Scientist: A tyrosine stands out on one helix of the target, with a glycine a turn away and an arginine next door. The protein is a PLD phosphodiesterase domain-containing protein from Bacillus, and the binder is a helical miniprotein of 93 residues.

The target sequence is: MIRLINLTKKNKLDSALIKWAGIFRYLQCIQPNGFTLKEWISLNKQHIDEGIVHTLFRILEDMELIKQSQNKYIVINDIQLQRIFELAEIVGSFDYDSLETENEQLLWTIPHGINPVIPRRISKHFEYLNTWIQNLIQTANKRIIFFSPYYSVAGIQQLMISLKALSENKSGITIDWIVNDYDLDMNRKAFEYLLEQSLHENIQMRIFEPLEKQEKKLWFHAKLLLIDQEKGYMGSANFSERALQTQFELGVPLNEQQTKSLVQLIDFWIVSGQFSAKIIV

The starting binder is: MSEEEKEKKYGVKTREYIKFLLSSVEGDLGIFMEQGNKKLAKDLKEDIEELKKYGLNVEPLEELVKEAKNAKPSEKKKIRAKQKKIKIELLKI

This is the structural model for those sequences.
């Protein structure tokens, strides 16, 4: 499904999905034994580049929704094909940036002892941020990116439980830490503490900060945790004790495409020299 | 036309063809607004004329196509919402 949405978005064809679903439904009705690509294109009236149509059919074949035999196509799973196009049509009918409904879970840090007590009907929509982050870290197989303007010793101590467990159970993991200003006293102390911990030899760590270029230094306030280009977190909380335990903070999980996009942006800044390596261990 | 009259006029293959035409109009109108492709305006007109042959009240679609022709980017969401309402009403076949 994501590949289908990406195909249409890149080519400004988001609105074509409902027409394409209509073509498949109609052809299945009048030609249940199969149809050719030319027959499909004739109903679409050939206003779309044929390369896009070939890519569409490859995506649908890879999803096992259609099958090719001897120059003809058959719809394997009509119900699922129609549901995929219907869902994608709904997504295409909204502003793409506002349609991240696949992830309904919210994350929070909530101060203890707040009155009145928040009812279950409200609180059930939230998971504790710190617990969720700890579990997310333990799912890493290749790379973790921490991205925050600020870190504290107490914040790193919170993460250390998961990081030590990870270092004992997995090999070949790189952890990248992005910070606004390494030399800020709070940050420097946090990373000195981190480096003093004996993480397993199988973890490589790199610490990056923005480099001043010409009259401008990239200054950021985003807070991210990104795992293997597959999943992540974005929210208000720095990696500090106050933000992870005692303040009211909010966050959301990131899906695969959101995570990939952010990793690509960060990697572009690393490769282009906007972020320079302060420490590599 | 009453819902009963619409339901009794057409067999399964014809009803699927009408559904296809409605989906084609919806898709082509959306792409027309996204890309400004004038060839789609011709296809929209042809599909709407075909729908008339089956007794559907296409005036709301014709008005929507005129509105889409001059639509600013900020108006596209509203036009698509109007189209979905029209499609739902016409699909009561």
């Amino acid at each position: 499904m994501i590949r289908l949405i990406n195909l249409t978005k890149k080519n400004k064809l988001d609105s074509a999905l409902i027409k394409w679903a209509g073509i498949f439904r109609y052809l299945q009705c009048i030609q249940p034994n199969g149809f050719t690509l030319k027959e499909w294109i004739s109903l679409n009236k050939q206003h779309i580049d044929e390369g896009i149509v070939h890519t569409l059919f490859r995506i649908l074949e890879d999803m096992e929704l259609i099958k090719q035999s001897q120059n003809k196509y058959i719809v394997i799973n009509d119900i699922q094909l129609q549901r995929i196009f219907e869902l994608a049509e709904i997504v295409g009918s909204f502003d793409y940036d506002s349609l991240e409904t696949e992830n309904e879970q919210l994350l929070w840090t909530i101060p203890h002892g707040i009155n009145p007590v928040i009812p279950r009907r409200i609180s059930k929509h939230f998971e504790y941020l710190n617990t969720w982050i700890q579990n997310l870290i333990q799912t890493a197989n290749k790379r973790i990116i921490f991205f925050s303007p600020y870190y504290s010793v107490a914040g790193i101590q919170q993460l250390m439980i998961s990081l030590k467990a990870l270092s004992e159970n997995k090999s070949g993991i790189t952890i990248d830490w992005i910070v606004n200003d390494y030399d800020l006293d709070m940050n420097r102390k946090a990373f000195e503490y981190l480096l003093e911990q004996s993480l397993h030899e199988n973890i490589q760590m790199r610490i990056f900060e923005p480099l001043e270029k010409q009259e401008k230094k990239l200054w950021f306030h985003a807070k991210l945790l990104l795992i293997d280009q597959e999943k992540g977190y974005m929210g208000s909380a720095n990696f500090s004790e106050r933000a992870l335990q005692t303040q009211f903070e909010l966050g959301v999980p990131l899906n695969e495409q959101q995570t990939k996009s952010l990793v690509q942006l960060i990697d572009f800044w690393i490769v282009s020299g906007q972020f320079s390596a302060k420490i590599i261990v | 036309m009453s819902e009963e009259e619409k339901e009794k006029k057409y067999g399964v293959k014809t009803r699927e063809y009408i559904k296809f035409l409605l989906s084609s109009v919806e898709g082509d109108l959306g792409i027309f607004m996204e890309q400004g492709n004038k060839k789609l305006a011709k296809d929209l007109k042809e599909d709407i004329e075909e729908l008339k042959k089956y007794g559907l009240n296409v005036e709301p679609l014709e008005e929507l196509v005129k509105e889409a022709k001059n639509a600013k980017p900020s108006e596209k969401k509203k036009i698509r919402a109007k189209q979905k309402k029209i499609k739902i009403e016409l699909l009561k076949i």

What kind of evidence do we have?

Colleague: Every structure and binding effect here is predicted by computation, and none is measured in a laboratory. Each mutant is built on the running best and compared with it.

Scientist: What happens with binder Asp43 to Asn?

Colleague: It ranks about the same. On the binder's third helix, Asp43 rests against target Lys45 and hydrogen bonds to His47, while neutral Asn only grazes Lys45 and Gln46. Elsewhere a salt bridge appears and hydrogen bonds to the target backbone go. The aspartate seems dispensable, but the running best is unchanged.

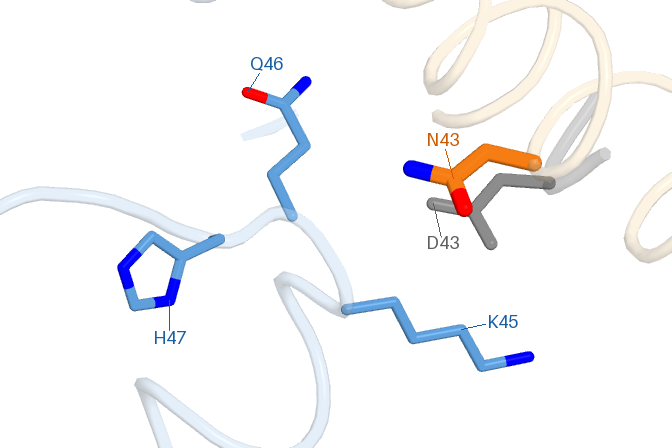
Asp43 to Asn near target Lys45, Gln46 and His47, with the old side chain gray, the new one orange and target residues blue. Dashes in these pictures mark polar contacts in a single prediction; some don't hold up in repeat predictions, and the text doesn't count them.

Scientist: And Glu26 to Phe, on the binder's second helix?

Colleague: Predicted affinity is essentially unchanged, so Glu stays. It lies against target Ile18, close to the like charge of Glu89. Phe removes that charge but hardly reaches Ile18, which binder Lys87 now leans on. The gains and losses may cancel.

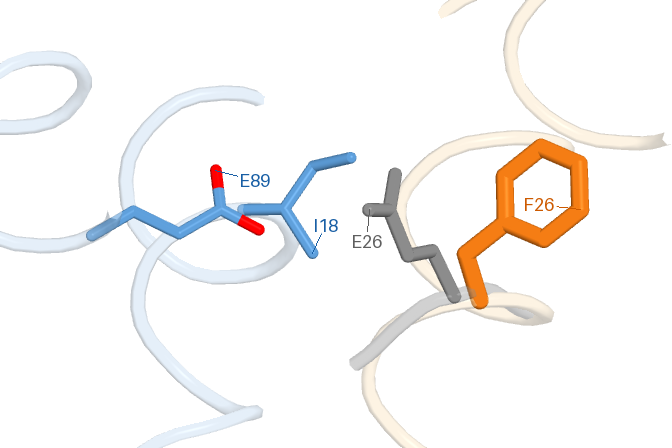
Glu26 to Phe, with target Ile18 and Glu89.

Scientist: What about Glu16 to Val, earlier in that helix?

Colleague: That mutant ranks worse and is dropped. Glu16 sits against target Arg25 and Cys29. Val keeps Cys29 and picks up Tyr26, the tyrosine you mention, but leaves Arg25. A long acidic side chain probably suits the neighboring arginine better, and valine is also a poorer helix former.

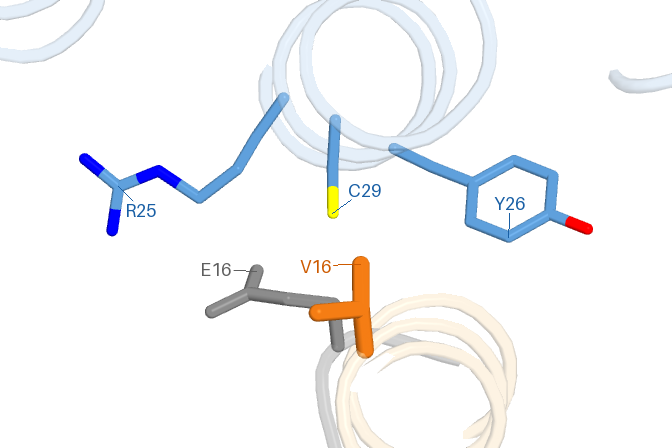
Glu16 to Val beside target Arg25, Tyr26 and Cys29.

Scientist: How does Arg80 to Met fare, on the binder's fifth helix?

Colleague: It ranks about level, and Arg stays. The arginine hydrogen bonds to target Ser15, whereas Met makes no lasting contact. Binder Lys76 takes up a hydrogen bond to Ser15, which may compensate, although binder Glu34 loses its bond to that serine's backbone.

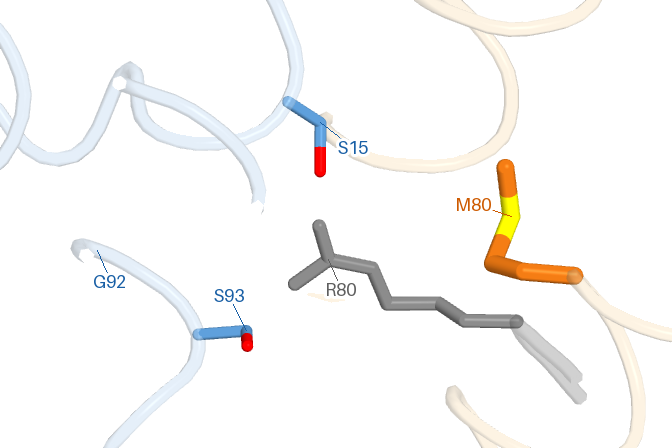
Arg80 to Met, with target Ser15, Gly92 and Ser93.

Scientist: Suppose Glu26 to Arg comes together with Gly27 to Arg.

Colleague: Predicted affinity is far lower, and neither is kept. Originally Glu26 meets target Ile18, and Gly27 just brushes Ser15 and Lys19. The mutant has no reliable placement on the target. A bulky cation replacing glycine could crowd the helices and repel Lys19, but the two mutations cannot be judged separately.

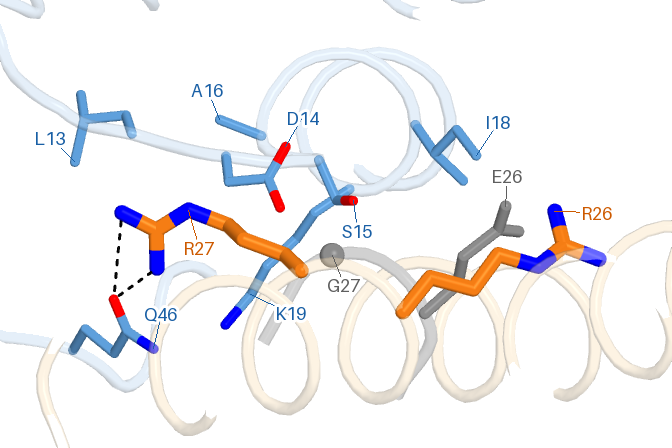
Gly27 to Arg and Glu26 to Arg, with target residues including Ser15, Ile18 and Lys19.

Scientist: What do Phe20 to Ala and Ile31 to Lys do as a pair?

Colleague: They rank far worse and are discarded. Both lie on the binder's second helix, Phe20 against target Ile23, Tyr26 and Leu43, and Ile31 against Leu13, Ser15 and Ala16. The mutant's position is too uncertain to read contacts from. Removing a ring from one largely nonpolar patch and putting a charge into another could each be costly.

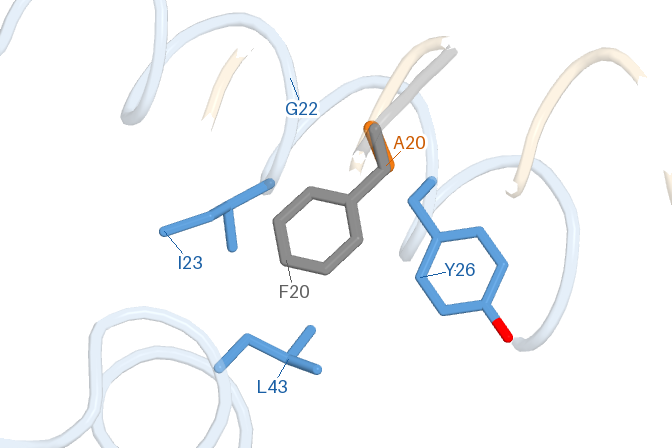
Phe20 to Ala, laid onto the earlier design's pose, with target Gly22, Ile23, Tyr26 and Leu43.

Scientist: And Phe20 to Pro alone?

Colleague: It also ranks far worse, so Phe stays. Again the prediction settles on no convincing arrangement. Proline gives up the ring that fits among target Ile23, Tyr26 and Leu43, and it tends to break helices because it lacks a backbone amide hydrogen. Both replacements fit an anchoring role for Phe20, though neither tests the ring cleanly.

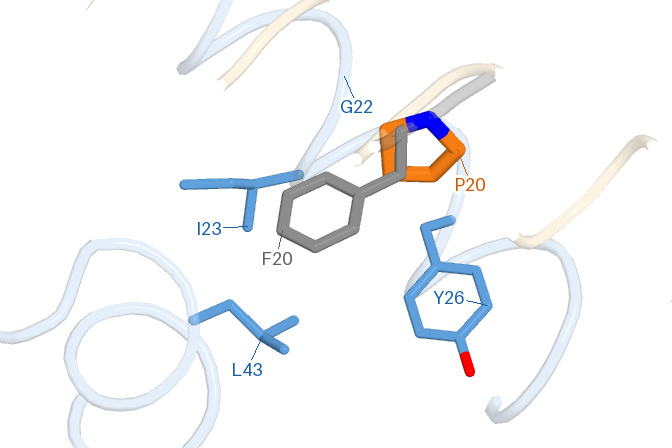
Phe20 to Pro, overlaid on the earlier design's pose, with target Gly22, Ile23, Tyr26 and Leu43.

Scientist: What comes of Lys87 to Arg, on the fifth helix?

Colleague: Predicted affinity is higher, and this becomes the running best. Either side chain only skims target Ile18, so direct contact does not explain it. Elsewhere, binder Lys13 settles against target Cys29 and binder Glu16 forms a salt bridge with Arg25, while Glu34 loses its backbone hydrogen bond to Ser15. The benefit may be indirect.

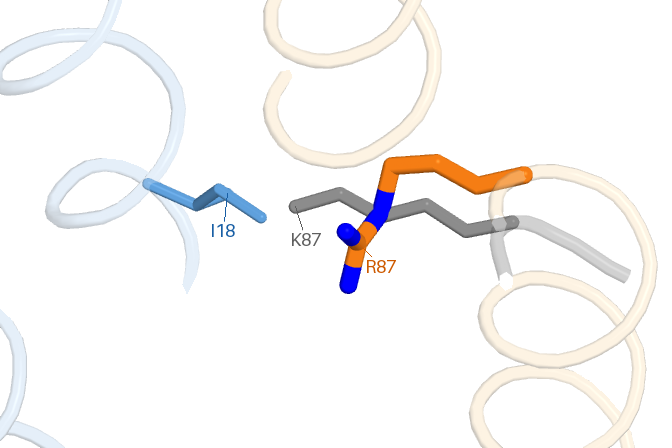
Lys87 to Arg beside target Ile18.

Scientist: Then how about Arg87 to Glu?

Colleague: The mutant ranks worse, and Arg is retained. Glu loses even the light touch on target Ile18, and binder Lys13 comes away from Cys29. Taking Lys, Arg and Glu together, the position seems to prefer a long, positive side chain, though no charged partner appears for it.

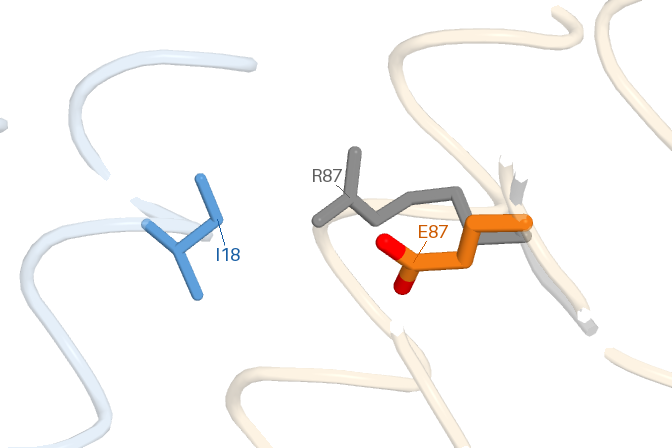
Arg87 to Glu, with target Ile18.

Scientist: What about Ser23 to Met with Ile31 to Leu, both on the second helix?

Colleague: Together they rank better and join the running best. Ser23 reaches only target Ile18, while Met extends across Ile18, Ala21 and Gly22, where small target residues leave room for a long nonpolar chain. Leu31 keeps the same partners, Leu13, Ser15 and Ala16. Some packing by binder Lys13, Glu16 and Asp43 is lost. The added coverage points to Met, but Leu may contribute too.

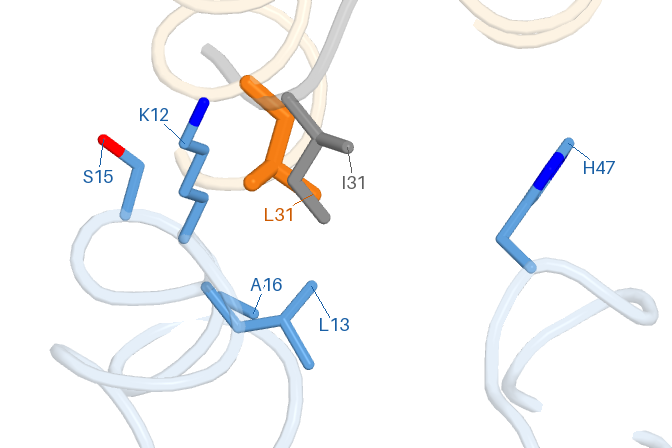
Ile31 to Leu among target Lys12, Leu13, Ser15, Ala16 and His47.

Scientist: How do Tyr17 to Ile and Arg80 to Ser do together?

Colleague: Predicted affinity is much lower, so both are dropped. Binder Tyr17 packs against target Tyr26, and Ile still does, though without an aromatic ring. Arg80 by now forms a salt bridge with target Glu89, and Ser has no steady partner. Since Met was tolerated at position 80 earlier, I suspect the lost ring, but this pair cannot establish that.

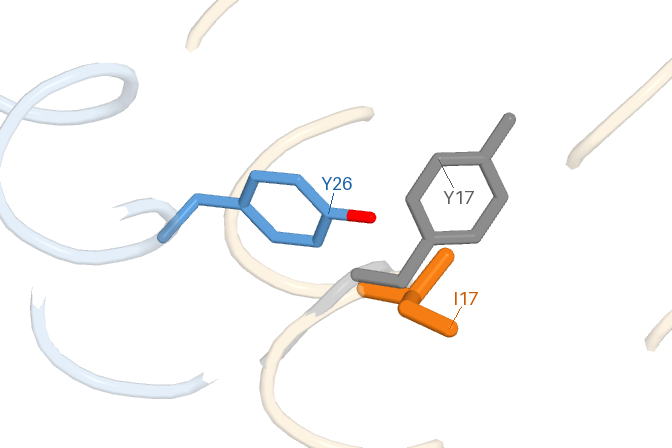
Tyr17 to Ile next to target Tyr26.

Scientist: And Leu91 to Met, near the binder's C-terminus?

Colleague: This one ranks better and is carried forward as the running best. Leu91 has no consistent contact with the target, while Met just reaches Arg25. A longer, flexible side chain may fit the edge of the interface more comfortably, but so light a touch is a thin explanation.

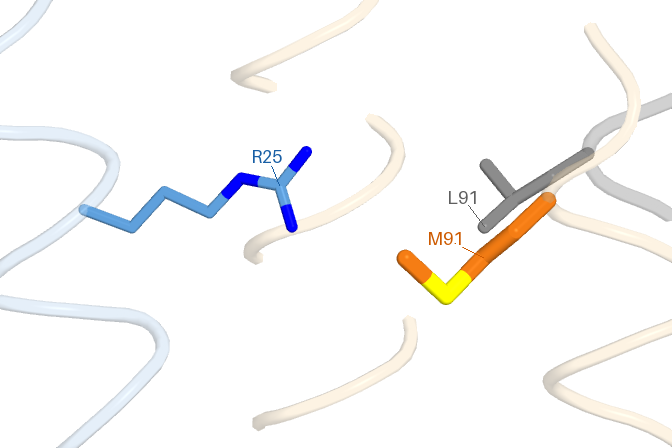
Leu91 to Met near target Arg25.

Scientist: What does Met23 to Ile do?

Colleague: It ranks far worse, so Met stays. Ile holds on to target Ile18 but loses Ala21 and Gly22. The salt bridges from binder Glu16 to target Arg25 and from binder Arg80 to target Glu89 also go, although binder Asp43 gains a hydrogen bond to His47. Being nonpolar is apparently not enough: Ile branches near the backbone and lacks methionine's reach.

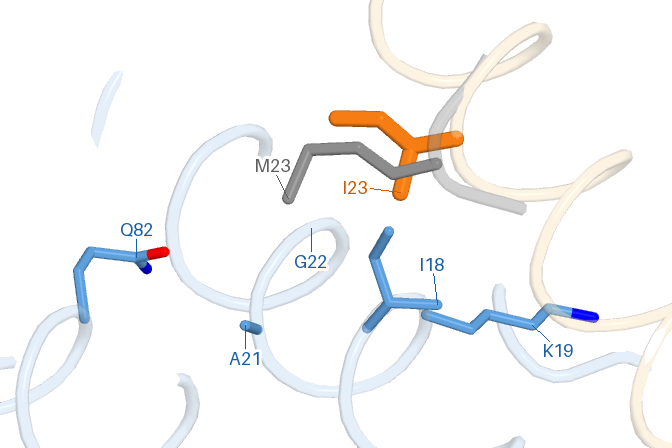
Met23 to Ile, with target Ile18, Lys19, Ala21, Gly22 and Gln82.

Scientist: What about Asp28 to Ile combined with Asp47 to Thr?

Colleague: Predicted affinity is far lower, and both aspartates stay. Asp28, on the second helix, packs against target Lys19 and forms a salt bridge with it, while Asp47, on the third, pairs with target Lys45. The mutant cannot be placed with confidence. Leaving those lysines without acidic partners is a plausible cause, though I cannot say which mutation matters more.

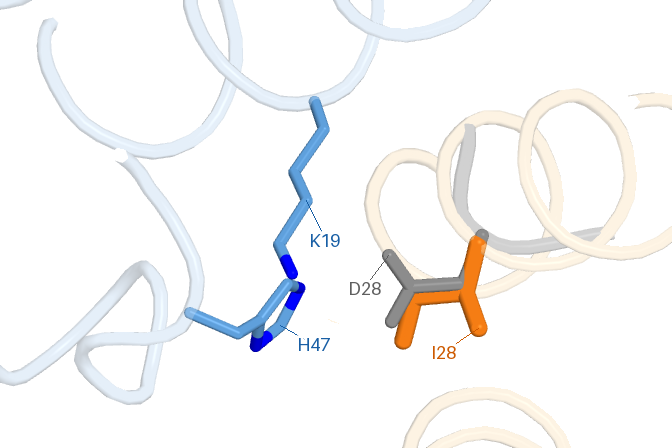
Asp28 to Ile, laid onto the earlier design's pose, with target Lys19 and His47.

Scientist: How does Arg80 to Met fare in the present background?

Colleague: Once more it ranks about the same and is not adopted. This time the lost contact is the salt bridge to target Glu89, and binder Lys76 again gains a hydrogen bond to Ser15. That bridge seems optional, which adds to my suspicion about losing Tyr17, although Ser need not behave like Met.

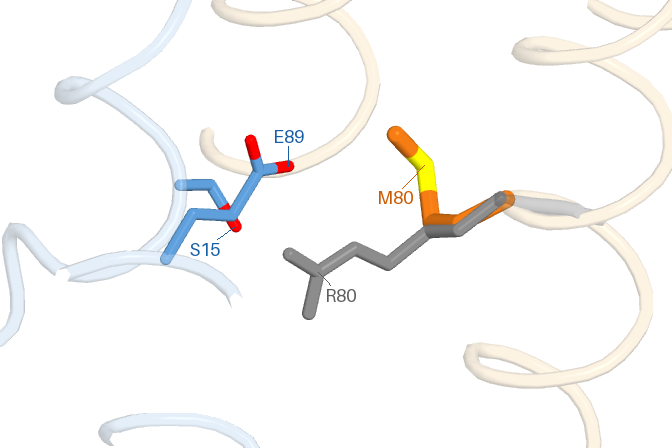
Arg80 to Met, with target Ser15 and Glu89.

Scientist: And Met23 to Gly?

Colleague: The mutant ranks far worse and is set aside. Gly only brushes target Ile18 and Lys19, leaving Ala21 and Gly22 uncovered, and it may loosen the helix. Renewed packing by binder Lys13 and Glu16 does not make up for it. Of Ser, Ile, Gly and Met, only Met spans that patch, which probably explains the preference.

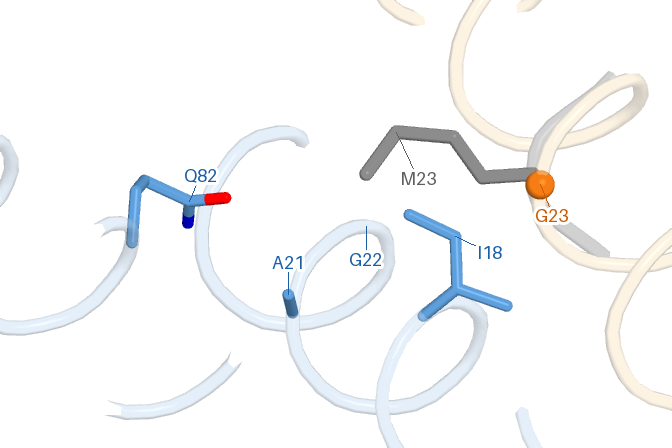
Met23 to Gly, with target Ile18, Ala21, Gly22 and Gln82.

Scientist: Which design is best overall?

Colleague: The one carrying Ser23 to Met, Ile31 to Leu, Lys87 to Arg and Leu91 to Met. It ranks far better than the start, and its interface is predicted with confidence.

Its sequence is: MSEEEKEKKYGVKTREYIKFLLMSVEGDLGLFMEQGNKKLAKDLKEDIEELKKYGLNVEPLEELVKEAKNAKPSEKKKIRAKQKKIRIELMKI

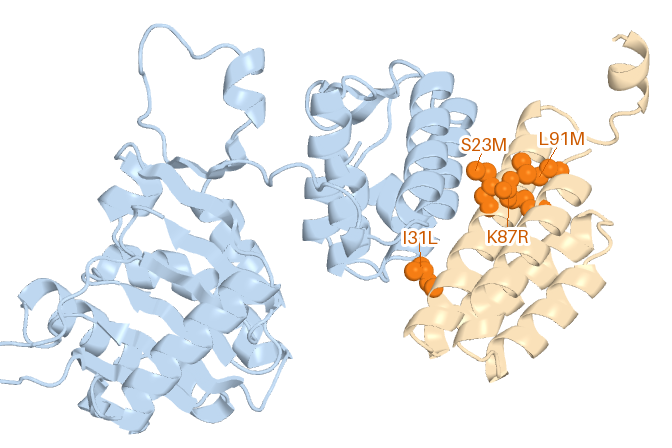
The final complex, with the target pale blue, the binder pale orange and side chains that differ from the start as orange spheres.

Scientist: So what does this target want from a binder?

Colleague: The predictions favor a helix laying nonpolar side chains along the target's own helix. Binder Phe20 sits among target Gly22, Ile23, Tyr26 and Leu43, and binder Tyr17 meets Tyr26. Position 23 needs a long, flexible chain like Met over Ile18, Ala21 and Gly22, while Leu31 covers Leu13, Ser15 and Ala16.

Around that core, they favor acids facing the target's positive charges: binder Glu16 with Arg25, Asp28 with Lys19 and Asp47 with Lys45, the aspartates being tested only together. Arg87 and Met91 help at the rim for less clear reasons, while positions 26, 43 and 80 each tolerate a substitution.

They disfavor Pro at binder position 20, Gly or Ile at 23, Val at 16 and Glu at 87. On the weaker evidence of paired mutations, also avoid removing the rings at 17 and 20, placing a charge at 31, or crowding positions 26 and 27 with arginines near target Lys19.